Engineer: How does a small helical binder grip a surface that mixes hydrophobic patches, acidic side chains and exposed loop backbone? The target is a CGNR zinc finger domain-containing protein from Actinomycetes.

Target: MIGEPLAVDLTNTRPLCPDGVHDLLENAADAGVWLAAQPDRIGVLGRGEANRLTERDVADLHDIRDAVNAALEPVRHGRRPPASALRALNDAQRAAPAIQEARWTRGAVTAAPVRSGTPGQRLAARFAEAAAELLSDPAVTTIRECYSEPCVMLFLPTNPRRRWCSAEICGNRARVARYYQRHKQR

Starting 64-residue minibinder: SELYKSFKKYEILLKRIFGKDDEEAFEISKEELEKEYKKTKNVEDLRNFFLKLVEEYLEYKKSQ

A model of the two together, with the target as the first chain:
């Protein structure tokens, strides 16, 4: 998991850092990395599609990021979002709606959401859906800025009294054992 | 440079992926990414190295 609710993570892809703003979705390669780092959460891309995004797909991601950002900033402060931002979220969902597809699988009917359209359209619709869920959640007004080094990000506190986004508890001094399990045996 | 920009972006992502759950895992992975950054001249190799770090972490998390 990359960290925060999906819509919040999307707005955090242009963090302000001490050396300036970095865009984690600057180009197709960057967007592909960001999506590949969270494969279970996105769920609308087929195998390998994150490595094959077109310039149009990236533009669709930028557009939905802009719409989510434009809506979230006022709404987290208890203010009215621009109607155009909400319209953009709704239009993105209409372009690639999730349809519960029924299949006969191993002696039972299963259903799973399926979207049609380009990778960019499917991504924009998924983020728009996540944004609608977030913006309509009463907890949205608890979203705060975190100045955790080195960059500013938004986070949704798990406890309303938390004012920053640090990890609560590390697993102790398992550092060497955990890394040794994965890397240093080689 | 493109290599430096990529390194900074991946460092930010490491903090968000690892640091939320395990600050020590983040520090270990950051050290590994810095070592790879210093020895590579190729953005694609740095990218693949970063994705490997993330994949190994996510597999570890699933086994917990």

Analyst: Every structure and binding outcome here is a computational estimate, and none has been measured.

Engineer: Binder I17, in helix 1, rests against target I2. Estimate whether I to H at position 17 improves, impairs, or maintains binding.

Analyst: Likely maintains, so the baseline, our best design so far, stays. Histidine meets target Q38 instead, and the shifted binder makes contacts with target E149 and I2 that may compensate.

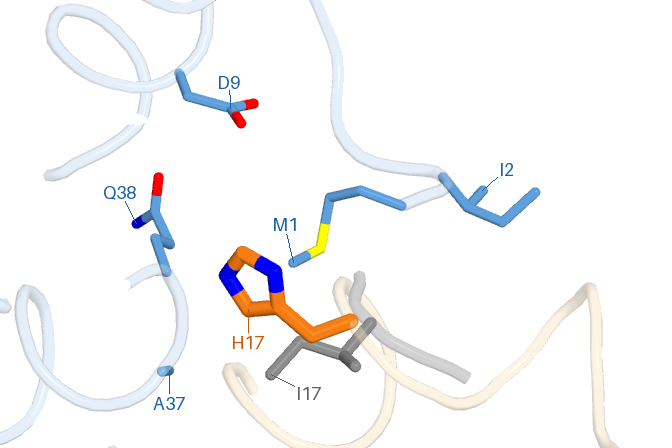
I to H at position 17 near target I2 and Q38, with the old side chain gray, the new orange and target residues blue. Dashes in these pictures mark polar contacts in a single prediction; the description keeps to bonds found in a majority of the models.

Engineer: Binder K9, in helix 1, forms salt bridges with target E26 and D30, hydrogen-bonds to D23's backbone and touches L24. Would K to L at position 9 mature affinity?

Analyst: No, predicted affinity erodes sharply, and no reliable pose emerges. Leucine's side chain offers neither charge nor hydrogen bonds, which probably explains it.

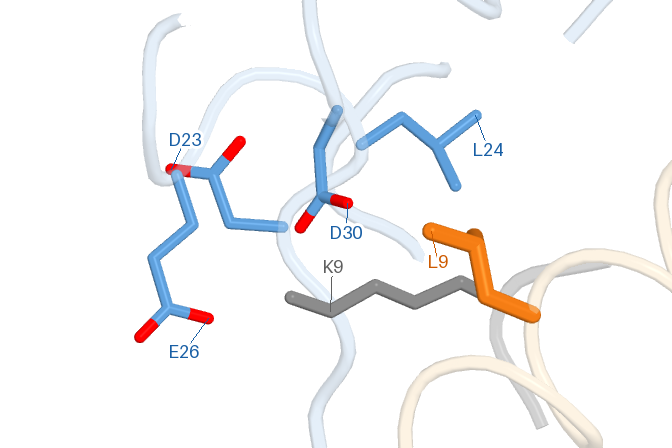
K to L at position 9 near target D23, E26 and D30.

Engineer: Binder E24, in helix 2, grazes target A174. How would binding shift with E to K at position 24?

Analyst: It would probably strengthen, making this the baseline. Lysine finds no lasting partner, but the pose moves and binder K5 pairs with target E26. The benefit seems indirect, perhaps electrostatic.

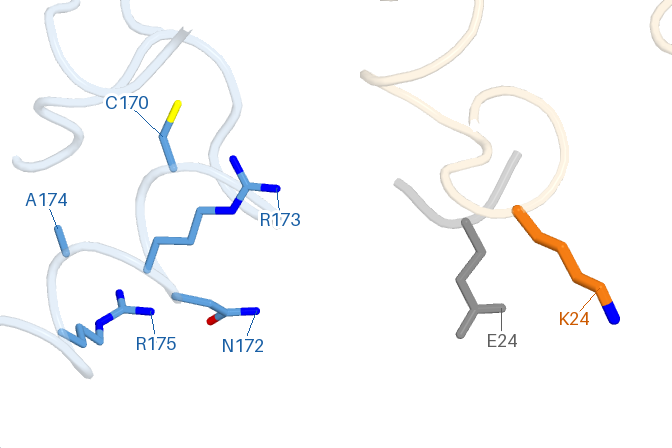
E to K at position 24 near target A174 and R175.

Engineer: Binder K8 leans on target H22, while binder K9 holds its polar network. Do K to N at position 8 and K to M at position 9 together improve binding?

Analyst: No, modelled binding is far worse. Asparagine reaches target P18 and D19, and methionine lies against target H22 and L24. As with leucine, losing the K9 network is the likely cause, though neither mutation is isolated.

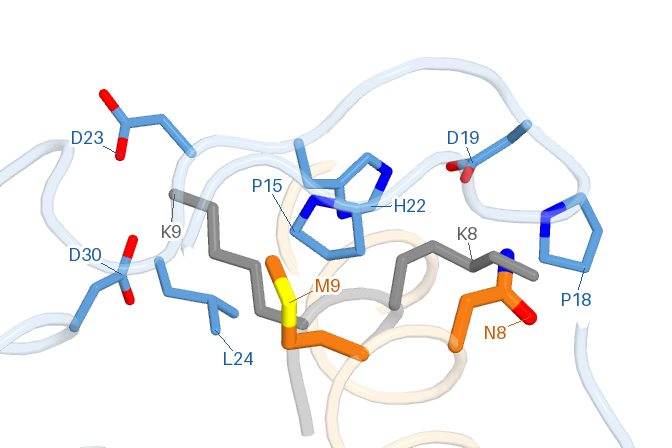
K to N at position 8 and K to M at position 9 near target D19, H22 and L24.

Engineer: Binder K20, late in helix 1, hydrogen-bonds to target G3's backbone. True or false: K to R at position 20 strengthens binding.

Analyst: False; predicted binding is essentially unchanged, and lysine stays. In a shifted pose, arginine forms a salt bridge with target E4, plausibly an even trade.

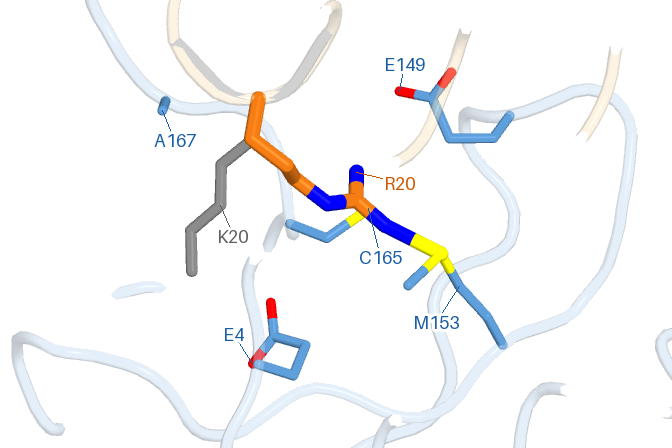
K to R at position 20 near target E4, with the old binder overlaid on the new pose.

Engineer: Binder S6 has no stable contact, and binder R16 hydrogen-bonds to target N12's backbone. Would S to K at position 6 with R to Q at position 16 tighten or loosen the grip?

Analyst: Tighten it, in the prediction, and both carry forward. Lysine pairs with target D30, while glutamine keeps the backbone bond and touches target M153. Either charge pairing or a better fit could be responsible.

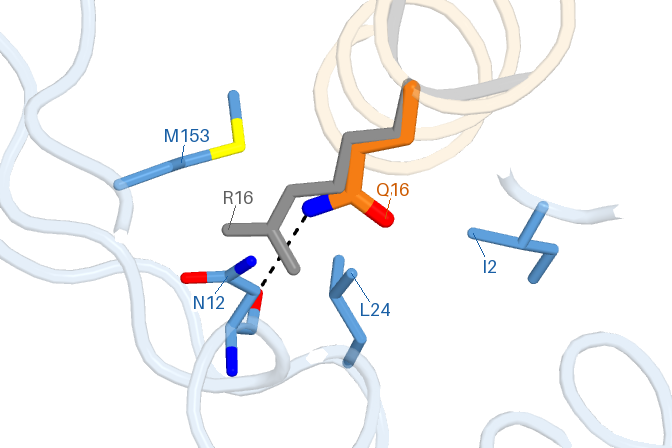
R to Q at position 16 near target N12 and M153, with the old binder overlaid.

Engineer: Binder I12 nestles among target P15, C17, H22, L24 and C151, and binder S29 skims target Y180. Estimate the effect of I to W at position 12 plus S to F at position 29.

Analyst: Likely impairs binding, so both are dropped. Tryptophan gains target M153 but loses C17 and H22, and phenylalanine holds nothing steadily. The indole may be too bulky, although the pair obscures the cause.

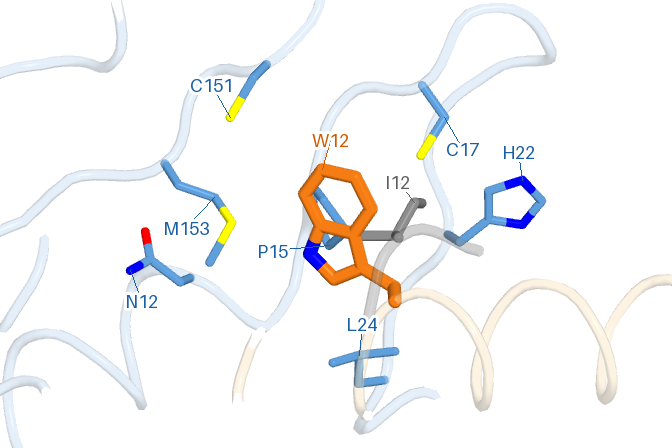
I to W at position 12 near target P15, L24 and C151.

Engineer: Binder L58, in helix 3, only brushes target A37 and P39. Would L to Y at position 58 count as affinity-maturing?

Analyst: Yes, computed affinity matures, and this candidate becomes the baseline. Tyrosine hydrogen-bonds to target A37's backbone and covers Q38 and P39, so its reach and hydroxyl probably help.

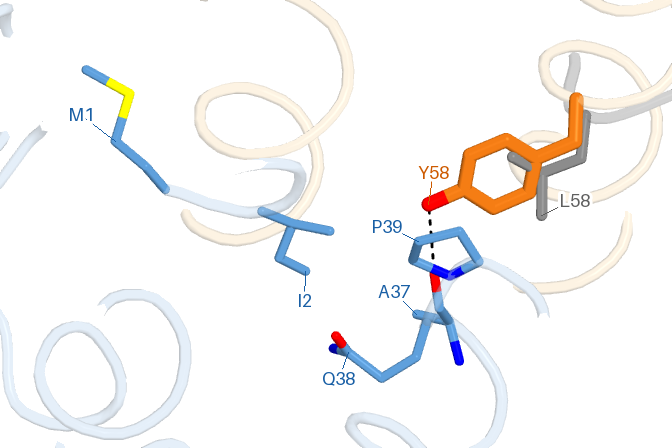
L to Y at position 58 near target A37, Q38 and P39.

Engineer: Binder K20 now engages both target G3 and E4. How would binding shift with K to H at position 20?

Analyst: It would probably not shift, so the baseline stands. Histidine moves to target W164, while binder L13 and Q16 pick up target W34, possibly offsetting the lost salt bridge.

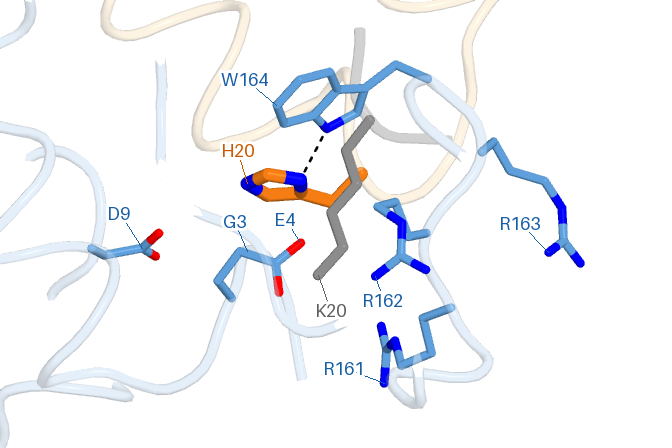
K to H at position 20 near target G3, E4 and W164.

Engineer: Binder L51, in helix 3, sits against target A36. Does L to V at position 51 make it bind better?

Analyst: No, it is predicted to bind far worse. Valine keeps no steady contact, apparently being too short, and it also favors helices less.

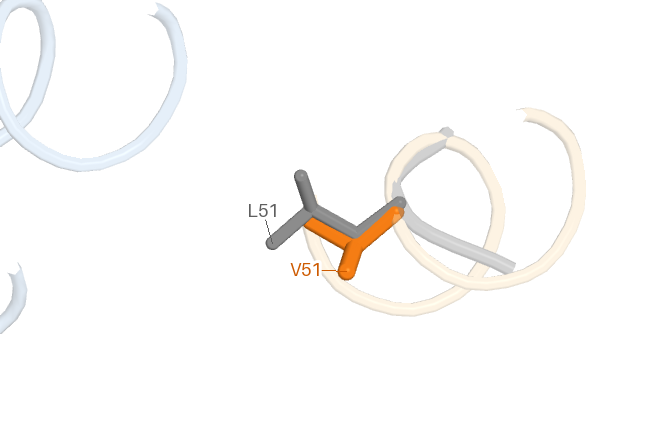
L to V at position 51, with the old binder overlaid.

Engineer: Next door, binder F50 covers target V33 and A37. True or false: F to Y at position 50 strengthens binding.

Analyst: False; expected binding gets much weaker. Tyrosine retains only V33, and binder L51 and V54 lose target A36 and A37. A hydroxyl in this nonpolar patch may displace the helix.

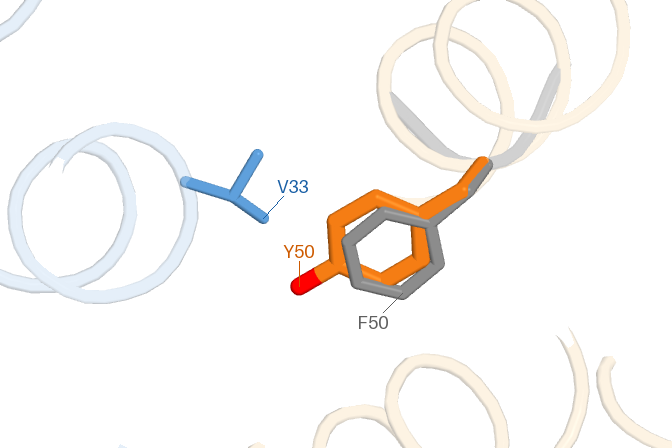
F to Y at position 50 near target V33, with the old binder overlaid.

Engineer: Binder L13 touches target L24, binder E23 lacks a steady partner, and binder R47 contacts target V33 and N51. Would L to I at position 13, E to Q at position 23 and R to S at position 47 tighten or loosen the grip?

Analyst: Tighten it, as modelled, and all three join the baseline. Isoleucine adds target W34, glutamine meets target E168 and I169, and serine scarcely reaches V33. Binder Q16 also hydrogen-bonds to W34. Better packing may contribute, but no single mutation can take credit.

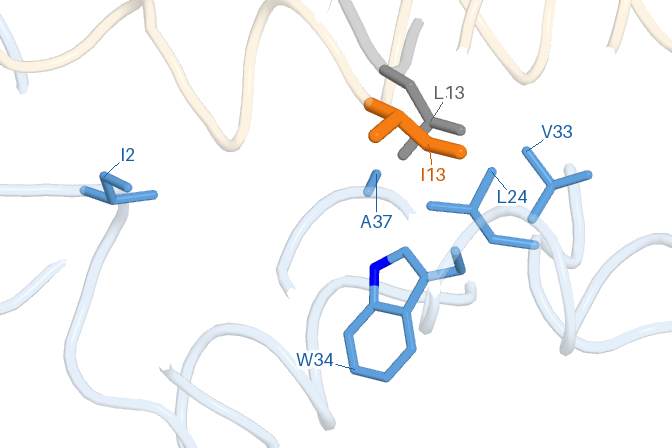
L to I at position 13 near target L24 and W34.

Engineer: Binder V54, in helix 3, abuts target A37. Estimate what V to Y at position 54 does to binding.

Analyst: Likely impairs it severely. The new tyrosine bonds to A37's backbone, while binder Y58 loses that bond and moves to target D40. The larger ring seems to displace a useful neighbor.

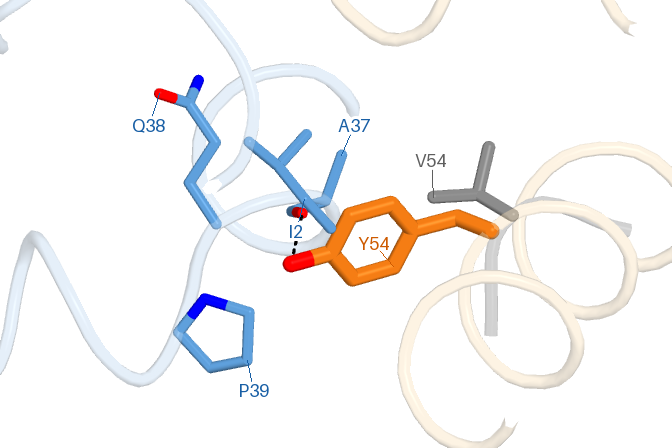
V to Y at position 54 near target A37, with the old binder overlaid.

Engineer: Binder K20 still pairs with target E4. Would K to Y at position 20 mature affinity?

Analyst: No, predicted affinity erodes greatly. The pose shifts and tyrosine lies against target W164. Histidine makes a similar exchange harmlessly on an earlier baseline, so the lost salt bridge alone doesn't explain this; bulk may matter.

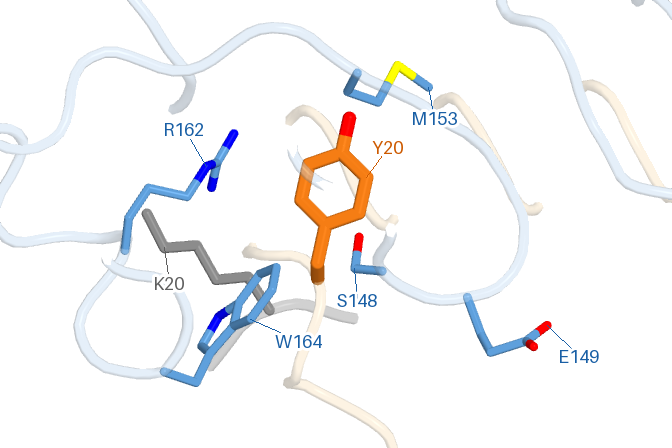
K to Y at position 20 near target W164, with the old binder overlaid.

Engineer: Binder F26, in helix 2, has no persistent target contact. How would binding shift with F to Y at position 26?

Analyst: It would probably not shift, and phenylalanine stays. Tyrosine just grazes target E149, presumably too lightly to matter.

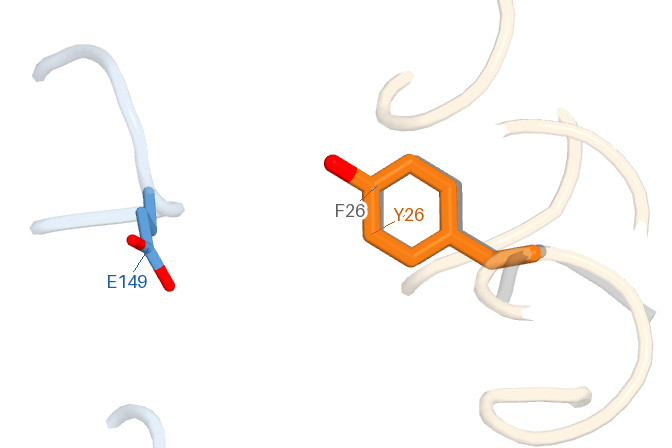
F to Y at position 26 near target E149.

Engineer: Binder D21, at the end of helix 1, hardly reaches target M1. Does D to Y at position 21 improve binding?

Analyst: Yes, computed binding goes up, and the mutation is kept. The ring settles against target M1 and I2, which plausibly suit it better than a carboxylate. Binder K20 also gains a hydrogen bond to target L156's backbone.

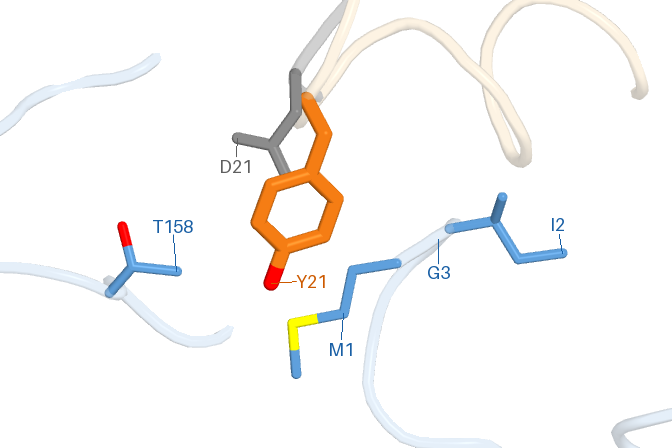
D to Y at position 21 near target M1 and I2.

Engineer: Which candidate is best overall?

Analyst: That one, with a confidently modelled interface and far better predicted binding than the start. It carries K6, I13, Q16, Y21, Q23, K24, S47 and Y58.

Final binder: SELYKKFKKYEIILKQIFGKYDQKAFEISKEELEKEYKKTKNVEDLSNFFLKLVEEYYEYKKSQ

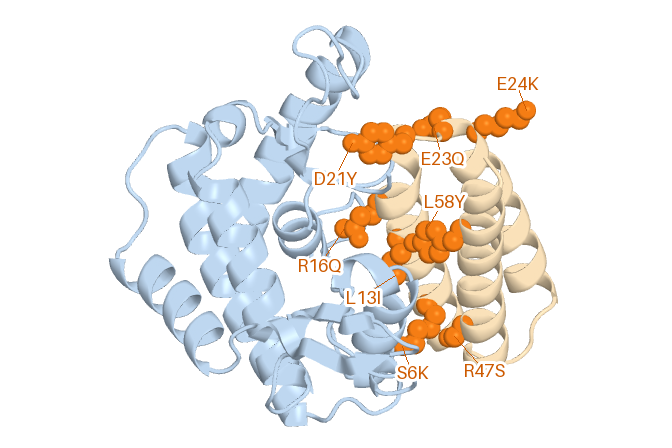
The final complex, with the target pale blue, the binder pale orange and side chains that differ from the start as orange spheres.

Engineer: What does this target want from a binder?

Analyst: The predictions favor an interface carried by helices 1 and 3. On helix 1, they favor lysine at position 9 for target D23, E26 and D30. The best candidate supports it with lysine at 6, isoleucines at 12 and 13 around target L24, and glutamine at 16 bonding to target D9 and W34, though their separate contributions are unresolved. On helix 3, phenylalanine at 50, leucine at 51 and compact valine at 54 suit the nonpolar patch of target V33, A36 and A37.

Tyrosine is favored at the edges, at 21 against target M1 and I2 and at 58 against target A37's backbone. Lysine beats glutamate at 24, and position 20 tolerates lysine, arginine or histidine. The predictions argue against hydrophobic replacements at 9, a shorter side chain at 51, tyrosine at 20, 50 or 54 and, less certainly, tryptophan at 12.